# Single changes in a minibinder against a DUF1735 protein

The target was a DUF1735 domain-containing protein from Cytophagales.

Target sequence: MKKLLPYSLLLGIMLLATACFKDLEITYDGPAQVEFETAVRSNPAVGLTFPLVASANSVTLAPTLTTQLNLVGPQRNSELRVKVLVEPTLTTTGANTYTLVNNGEVVIPANSSVGSLSIAVSRASSTTAPIRNLVLTLDSTSTEYKANTNYKRIGFTIRN

Starting binder: MKYKYTILDKDKIEIFEEDDDIKIFAARVKDENGKEYFVLFVYNKKTKKVIPHSPPDGKMSKEEALIYGKARKNIFKQ

Predicted starting complex, target first:
């Protein structure tokens, strides 16, 4: 009798855990959101609400950076176009130090949950030039998605 | 917008974390277009709402699921 009770209780507990999902259908109801993956994965930089990533440009290196965007919500049957903007009040790097590929328009393909932005960064003017910030934000005026308030910004450090 | 997923195998649902408010679990689903893939769900137990996330390669480690789960908890607090 003792041994049968523990097994019956364990089986009942397992059935209750799986019974939480007896409903075979799960419904999402809300606007899709878009975010920077790095903003999700990284803590904000000290004194900021978003992370900073080193571009690692130098007098000999003009890197092309990539940064991933995530679709939070159902995958779509059609592409989603997301505009990435330079945040002018937070950006301190010279305008000639970077170029957003495709003017900051990112495509999240149909049947996908990710897209990528490429950023061309110039060579540094000298080894002692100041390091300044490029701050990017997701366009929040779209009717097709919301920019995720917590993860809509990312920064890159660029030696000017 | 409303969107429905059908869970394909209830016995293979993987629960990463659960507390009084939130359940973070992954399931293989069929979507409204008949496509089958892996989805991470963050389920709000009070509102009965979910936030789905589909990893790009159809795989997600427990560490990644907890990172995304924490991020989605913050969305529910907005």
């Amino acid at each position: 009798m003792k041994k049968l009770l523990p097994y019956s209780l364990l089986l009942g507990i397992m059935l209750l855990a799986t019974a939480c999902f007896k409903d075979l259908e799960i419904t999402y109801d809300g606007p899709a959101q878009v975010e920077f993956e790095t903003a999700v994965r990284s803590n904000p930089a000290v004194g900021l609400t978003f992370p900073l990533v080193a571009s690692a440009n130098s007098v000999t290196l003009a890197p092309t950076l990539t940064t991933q965007l995530n679709l939070v919500g159902p995958q779509r049957n059609s592409e989603l176009r997301v505009k990435v903007l330079v945040e002018p009040t937070l950006t301190t790097t010279g305008a000639n130090t970077y170029t957003l590929v495709n003017n900051g328009e990112v495509v999240i393909p149909a049947n996908s949950s990710v897209g990528s932005l490429s950023i061309a960064v110039s060579r540094a003017s000298s080894t002692t030039a100041p390091i300044r910030n490029l701050v990017l934000t997701l366009d929040s005026t779209s009717t097709e998605y919301k920019a995720n308030t917590n993860y809509k910004r990312i920064g890159f450090t660029i030696r000017n | 917008m409303k969107y429905k997923y059908t869970i394909l195998d209830k016995d293979k649902i993987e629960i990463f974390e659960e507390d009084d408010d939130i359940k973070i679990f992954a399931a293989r689903v069929k979507d409204e277009n008949g496509k089958e893939y892996f989805v991470l769900f963050v389920y709000n137990k009070k509102t009965k709402k979910v936030i789905p996330h589909s990893p790009p390669d159809g795989k997600m480690s427990k560490e990644e699921a907890l990172i995304y789960g924490k991020a989605r908890k913050n969305i529910f607090k907005q």

All structures and binding outcomes described here were computed, and none was measured in an assay.

## Round 1: K49Q

K49Q was predicted to be harmless, and the starting design remained the reference, the best design so far. Lys49, on binder strand 5, had formed a salt bridge with target Asp29, whereas the neutral glutamine found no lasting partner. That charge pair therefore appeared dispensable.

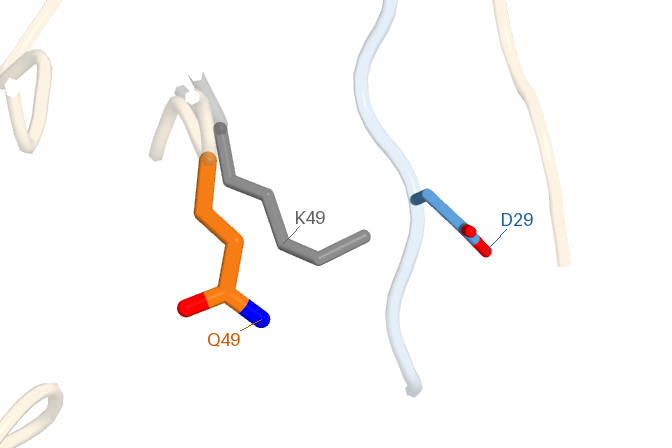
K49Q beside target Asp29, with the old side chain in gray, the new one in orange and the target in blue. These views use one predicted model apiece and draw its polar contacts as dashes; only those that persist from model to model count as bonds in the text.

## Round 2: Q78K

Q78K left computed binding about level and was not kept. The binder's C-terminal glutamine had only grazed target Asn148, Thr149 and Asn150. Lysine merely brushed Asn150, and its added charge found no acidic partner.

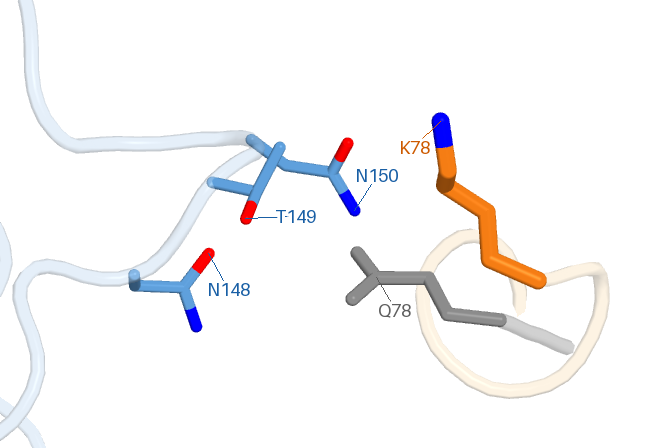
Q78K with target Asn148, Thr149 and Asn150.

## Round 3: V50L

With V50L, predicted affinity fell, so valine stayed. Val50, on binder strand 5, had rested against target Ile26 and Tyr28. Leucine retained only Ile26, and binder His53 lost contact with target Asn70. The shorter, β-branched valine probably fitted this patch better.

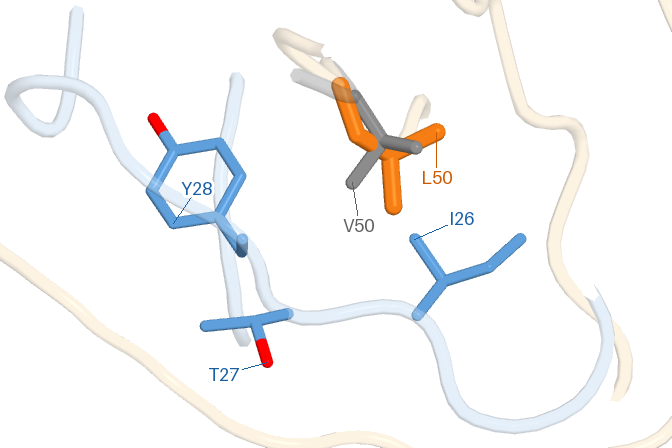
V50L with target Ile26, Thr27 and Tyr28.

## Round 4: E64K

E64K came out behind in the prediction and was dropped. Glu64, on the binder's helix, had lain against target Arg41 and formed a salt bridge with it. Lysine put a positive charge beside that arginine, likely turning attraction into repulsion.

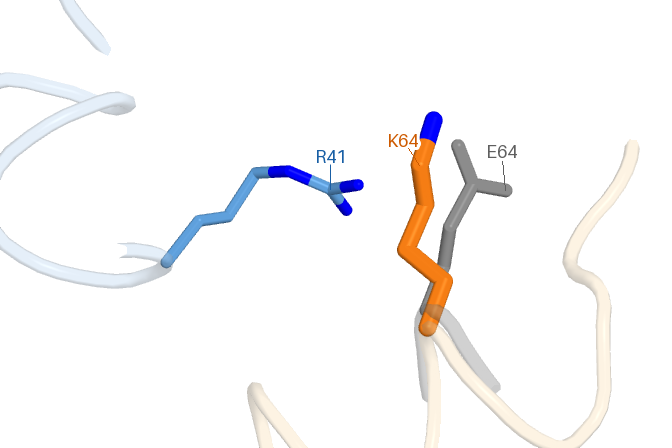
E64K with target Arg41.

## Round 5: K4P

K4P was predicted to be severely damaging and was discarded. Binder Lys4 had only skimmed target Glu25, Ile26 and Thr27, but its neighbours on strand 1 paired with the target through backbone hydrogen bonds. The variant could not be placed reliably. Proline, which lacks an amide hydrogen and restricts the backbone, probably distorted that strand.

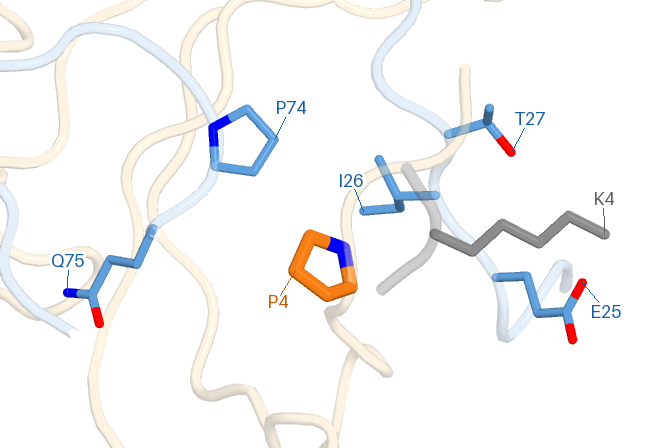
K4P laid onto the earlier design's pose, with target Glu25, Ile26, Thr27, Pro74 and Gln75.

## Round 6: Y5N

Computed binding went down sharply with Y5N, which was not kept. Tyr5, on binder strand 1, had paired its backbone with target Ile26 and leaned on target Pro74. The variant had no dependable binding geometry, perhaps because asparagine lacks the aromatic surface and favors strands less.

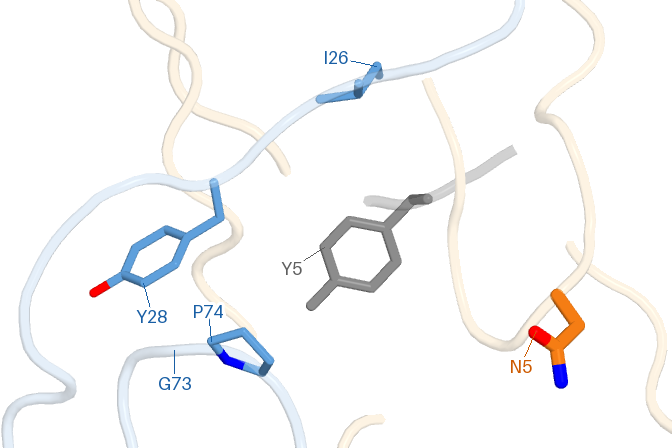
Y5N laid onto the earlier design's pose, with target Ile26, Tyr28, Gly73 and Pro74.

## Round 7: F41L

F41L was predicted to be harmful, and the reference stood. Both residues reached target Ile26 from binder strand 4, but the surroundings rearranged. Binder Tyr5 and Ile51 gained contact with target Ile26 and Tyr28, respectively, while binder Phe25 and Ile67 lost target Ile26 and Arg41. The larger phenylalanine may have supported the hydrophobic cluster better.

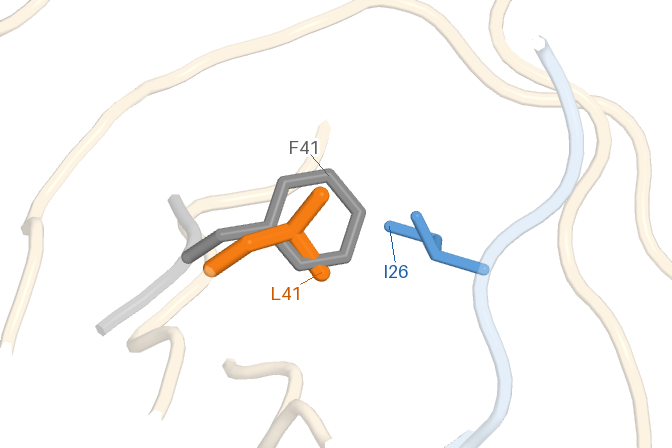
F41L with target Ile26.

## Round 8: K23I

K23I was predicted to be tolerated but was not adopted. Lys23, on binder strand 3, had no persistent target partner, whereas isoleucine met target Gly12. Binder Phe25 also reached target Leu16, and binder Gln78 hydrogen-bonded to target Asn148. Binder Val50 lost target Tyr28, possibly offsetting these gains.

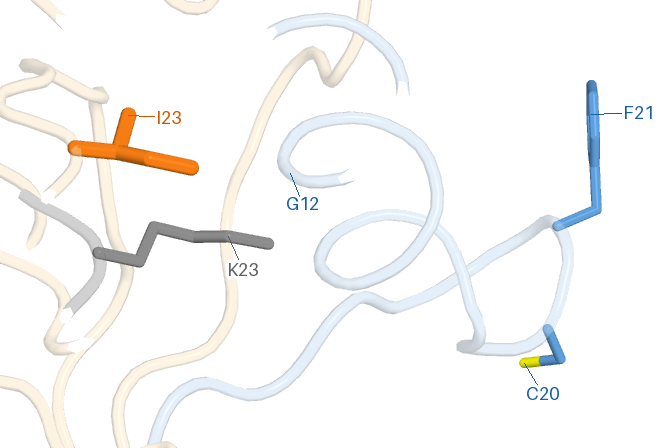
K23I with target Gly12, Cys20 and Phe21.

## Round 9: Y3Q

Predicted affinity held steady with Y3Q, leaving the reference unchanged. Like Tyr3 on binder strand 1, glutamine paired its backbone with target Tyr28 and touched target Pro74. Binder Tyr5 gained target Ile26, while binder Val50 lost target Tyr28. Position 3 seemed not to need an aromatic ring.

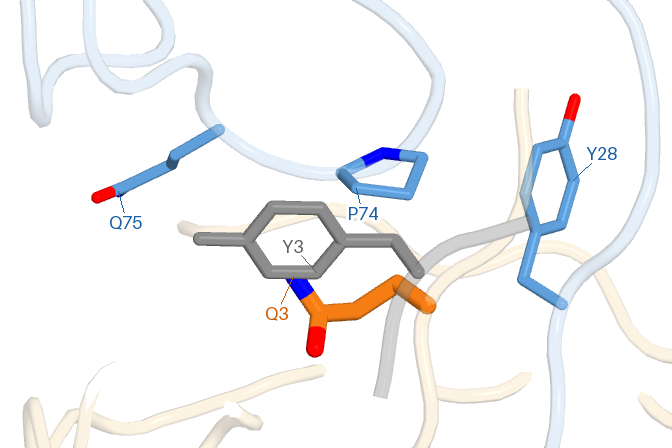
Y3Q with target Tyr28, Pro74 and Gln75.

## Round 10: S54A

S54A came out ahead in the prediction and became the reference. Ser54, in a binder loop, had made only glancing contact with target Gln75 and Ser113. Alanine settled against Gln75 and hydrogen-bonded through its backbone to Ser113, suggesting that removing the hydroxyl allowed a closer fit. Binder Gln78 gained a hydrogen bond to target Lys146, while binder Asn33 lost its bond to target Asn77.

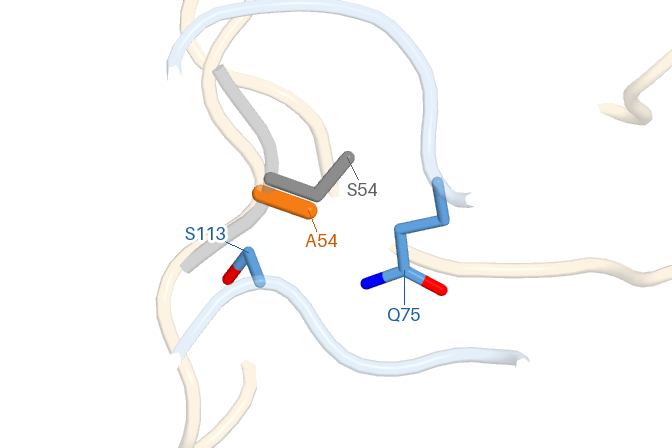
S54A with target Gln75 and Ser113.

## Round 11: K23L

K23L made little difference to computed binding and was not retained. Where binder Lys23 had lacked a steady contact, leucine grazed target Ala17, and binder Ile7 picked up target Phe21. As with isoleucine, extra hydrophobic contact with the target's N-terminal segment seemed to offer little.

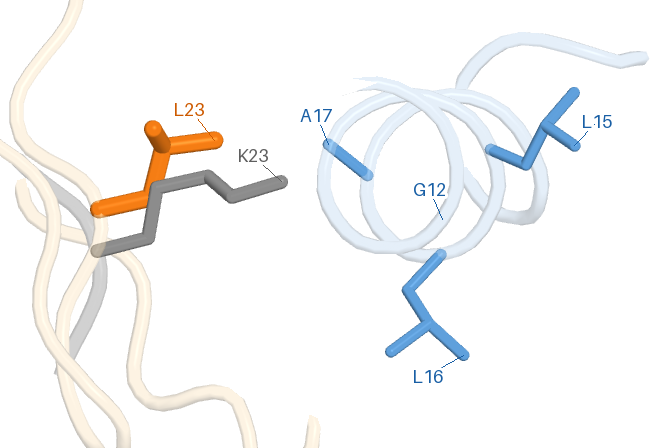
K23L with target Gly12, Leu15, Leu16 and Ala17.

## Round 12: N74K

Predicted affinity rose with N74K, which joined S54A in the reference. Asn74, on the binder's helix, had scarcely reached target Asn150 and Tyr151. Lysine lay against Asn150 and hydrogen-bonded to Tyr151, plausibly because its longer chain spanned the gap. Binder Gln78 also gained a hydrogen bond to target Thr149.

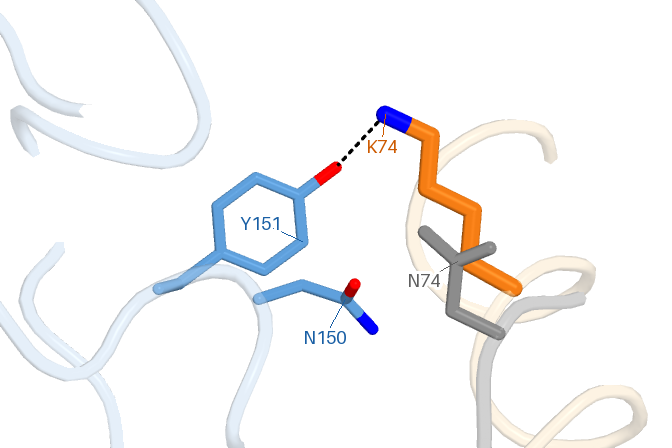
N74K with target Asn150 and Tyr151.

## Round 13: P52M

P52M came out far behind in the prediction and was discarded. Pro52, on binder strand 5, had nestled against target Tyr28 and Gly73, with a backbone hydrogen bond to the latter. Methionine only brushed target Tyr28, Gln33, Val72 and Asn148. Binder Arg72 and Lys74 lost their packing against target Val72 and Asn150, and helix contacts around target Tyr151 rearranged. A long, flexible side chain apparently could not replace the compact ring.

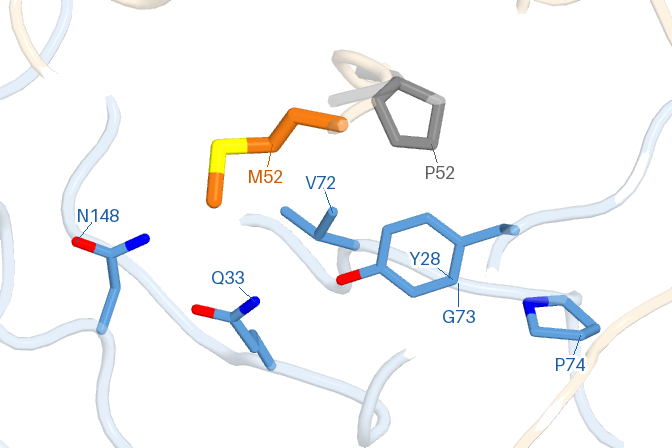
P52M with target Tyr28, Gln33, Val72, Gly73, Pro74 and Asn148.

## Round 14: M1G

M1G was predicted to be advantageous and was carried forward with S54A and N74K. At the start of binder strand 1, both residues paired their backbone with target Gly30, so local contacts did not explain the gain. Elsewhere, binder Tyr5 and Asp31 gained hydrogen bonds to the backbone of target Gly73 and Gln75, respectively. Asp31 replaced Tyr5 against target Pro74, and binder Pro52 lost its contacts with Gly73. Removing the methionine side chain may have let this target loop sit differently.

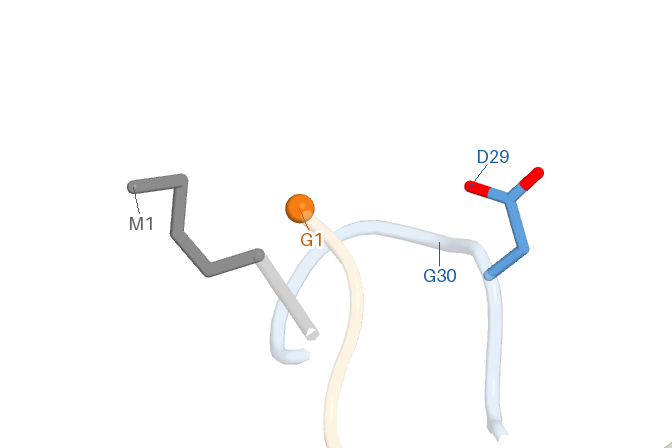
M1G with target Asp29 and Gly30.

## Round 15: Y68K

With Y68K, predicted affinity fell steeply, and tyrosine stayed. Tyr68, on the binder's helix, had hydrogen-bonded to target Glu37 and covered target Val40 and Arg41. Lysine formed a salt bridge with Glu37, but the lost packing and the positive charge near Arg41 probably outweighed it.

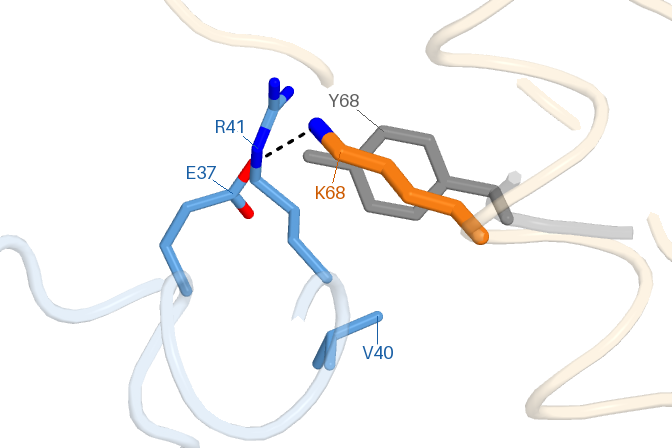
Y68K with target Glu37, Val40 and Arg41.

## Round 16: H53Q

H53Q was predicted to be very harmful and was not kept. His53, on binder strand 5, had lightly touched target Glu37 and Asn70, while glutamine only grazed target Tyr151. The binder shifted, and its Tyr5 and Asp31 lost their hold on target Gly73, Pro74 and Gln75. Histidine's faint contacts did not explain so large an effect.

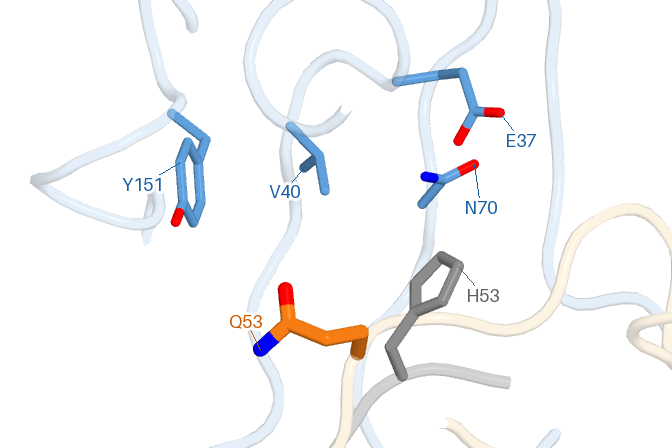
H53Q with target Glu37, Val40, Asn70 and Tyr151.

## The resulting design

The best design combined M1G, S54A and N74K and came out far ahead of the start in the prediction. Its interface was modelled with confidence, although the contacts first gained by binder Ala54 and Lys74 were no longer among its main features.

Final binder: GKYKYTILDKDKIEIFEEDDDIKIFAARVKDENGKEYFVLFVYNKKTKKVIPHAPPDGKMSKEEALIYGKARKKIFKQ

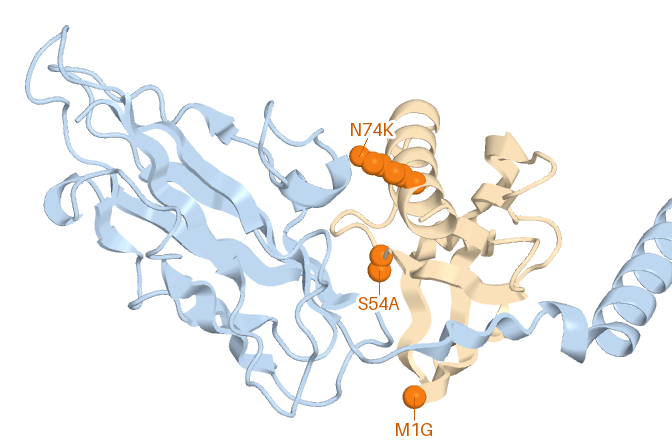
The final complex, with the target in pale blue, the binder in pale orange and side chains differing from the start as orange spheres.

## What the predictions favored

The predictions favored a binder whose strand 1 paired its backbone at positions 1, 3, 5 and 7 with target Gly30, Tyr28, Ile26 and Leu24. Glycine was preferred to methionine at binder position 1 and tyrosine to asparagine at 5, while position 3 accepted glutamine. Around target Ile26 and Tyr28, shape seemed to matter as well as hydrophobicity: aromatic Phe41, β-branched Val50 and compact Pro52 in the binder each outperformed a nonpolar replacement. Nearby, the binder did best with His53 and the small Ala54.

On the binder's helix, the predictions favored acidic Glu64 opposite target Arg41, aromatic Tyr68 across target Glu37, Val40 and Arg41, and the long Lys74 near target Asn150 and Tyr151. The changes tried at binder positions 23, 49 and 78 mattered little. The features predicted to be worth avoiding were proline within the pairing strand, longer side chains at 50 or 52, glutamine at 53, and positive charge facing target Arg41.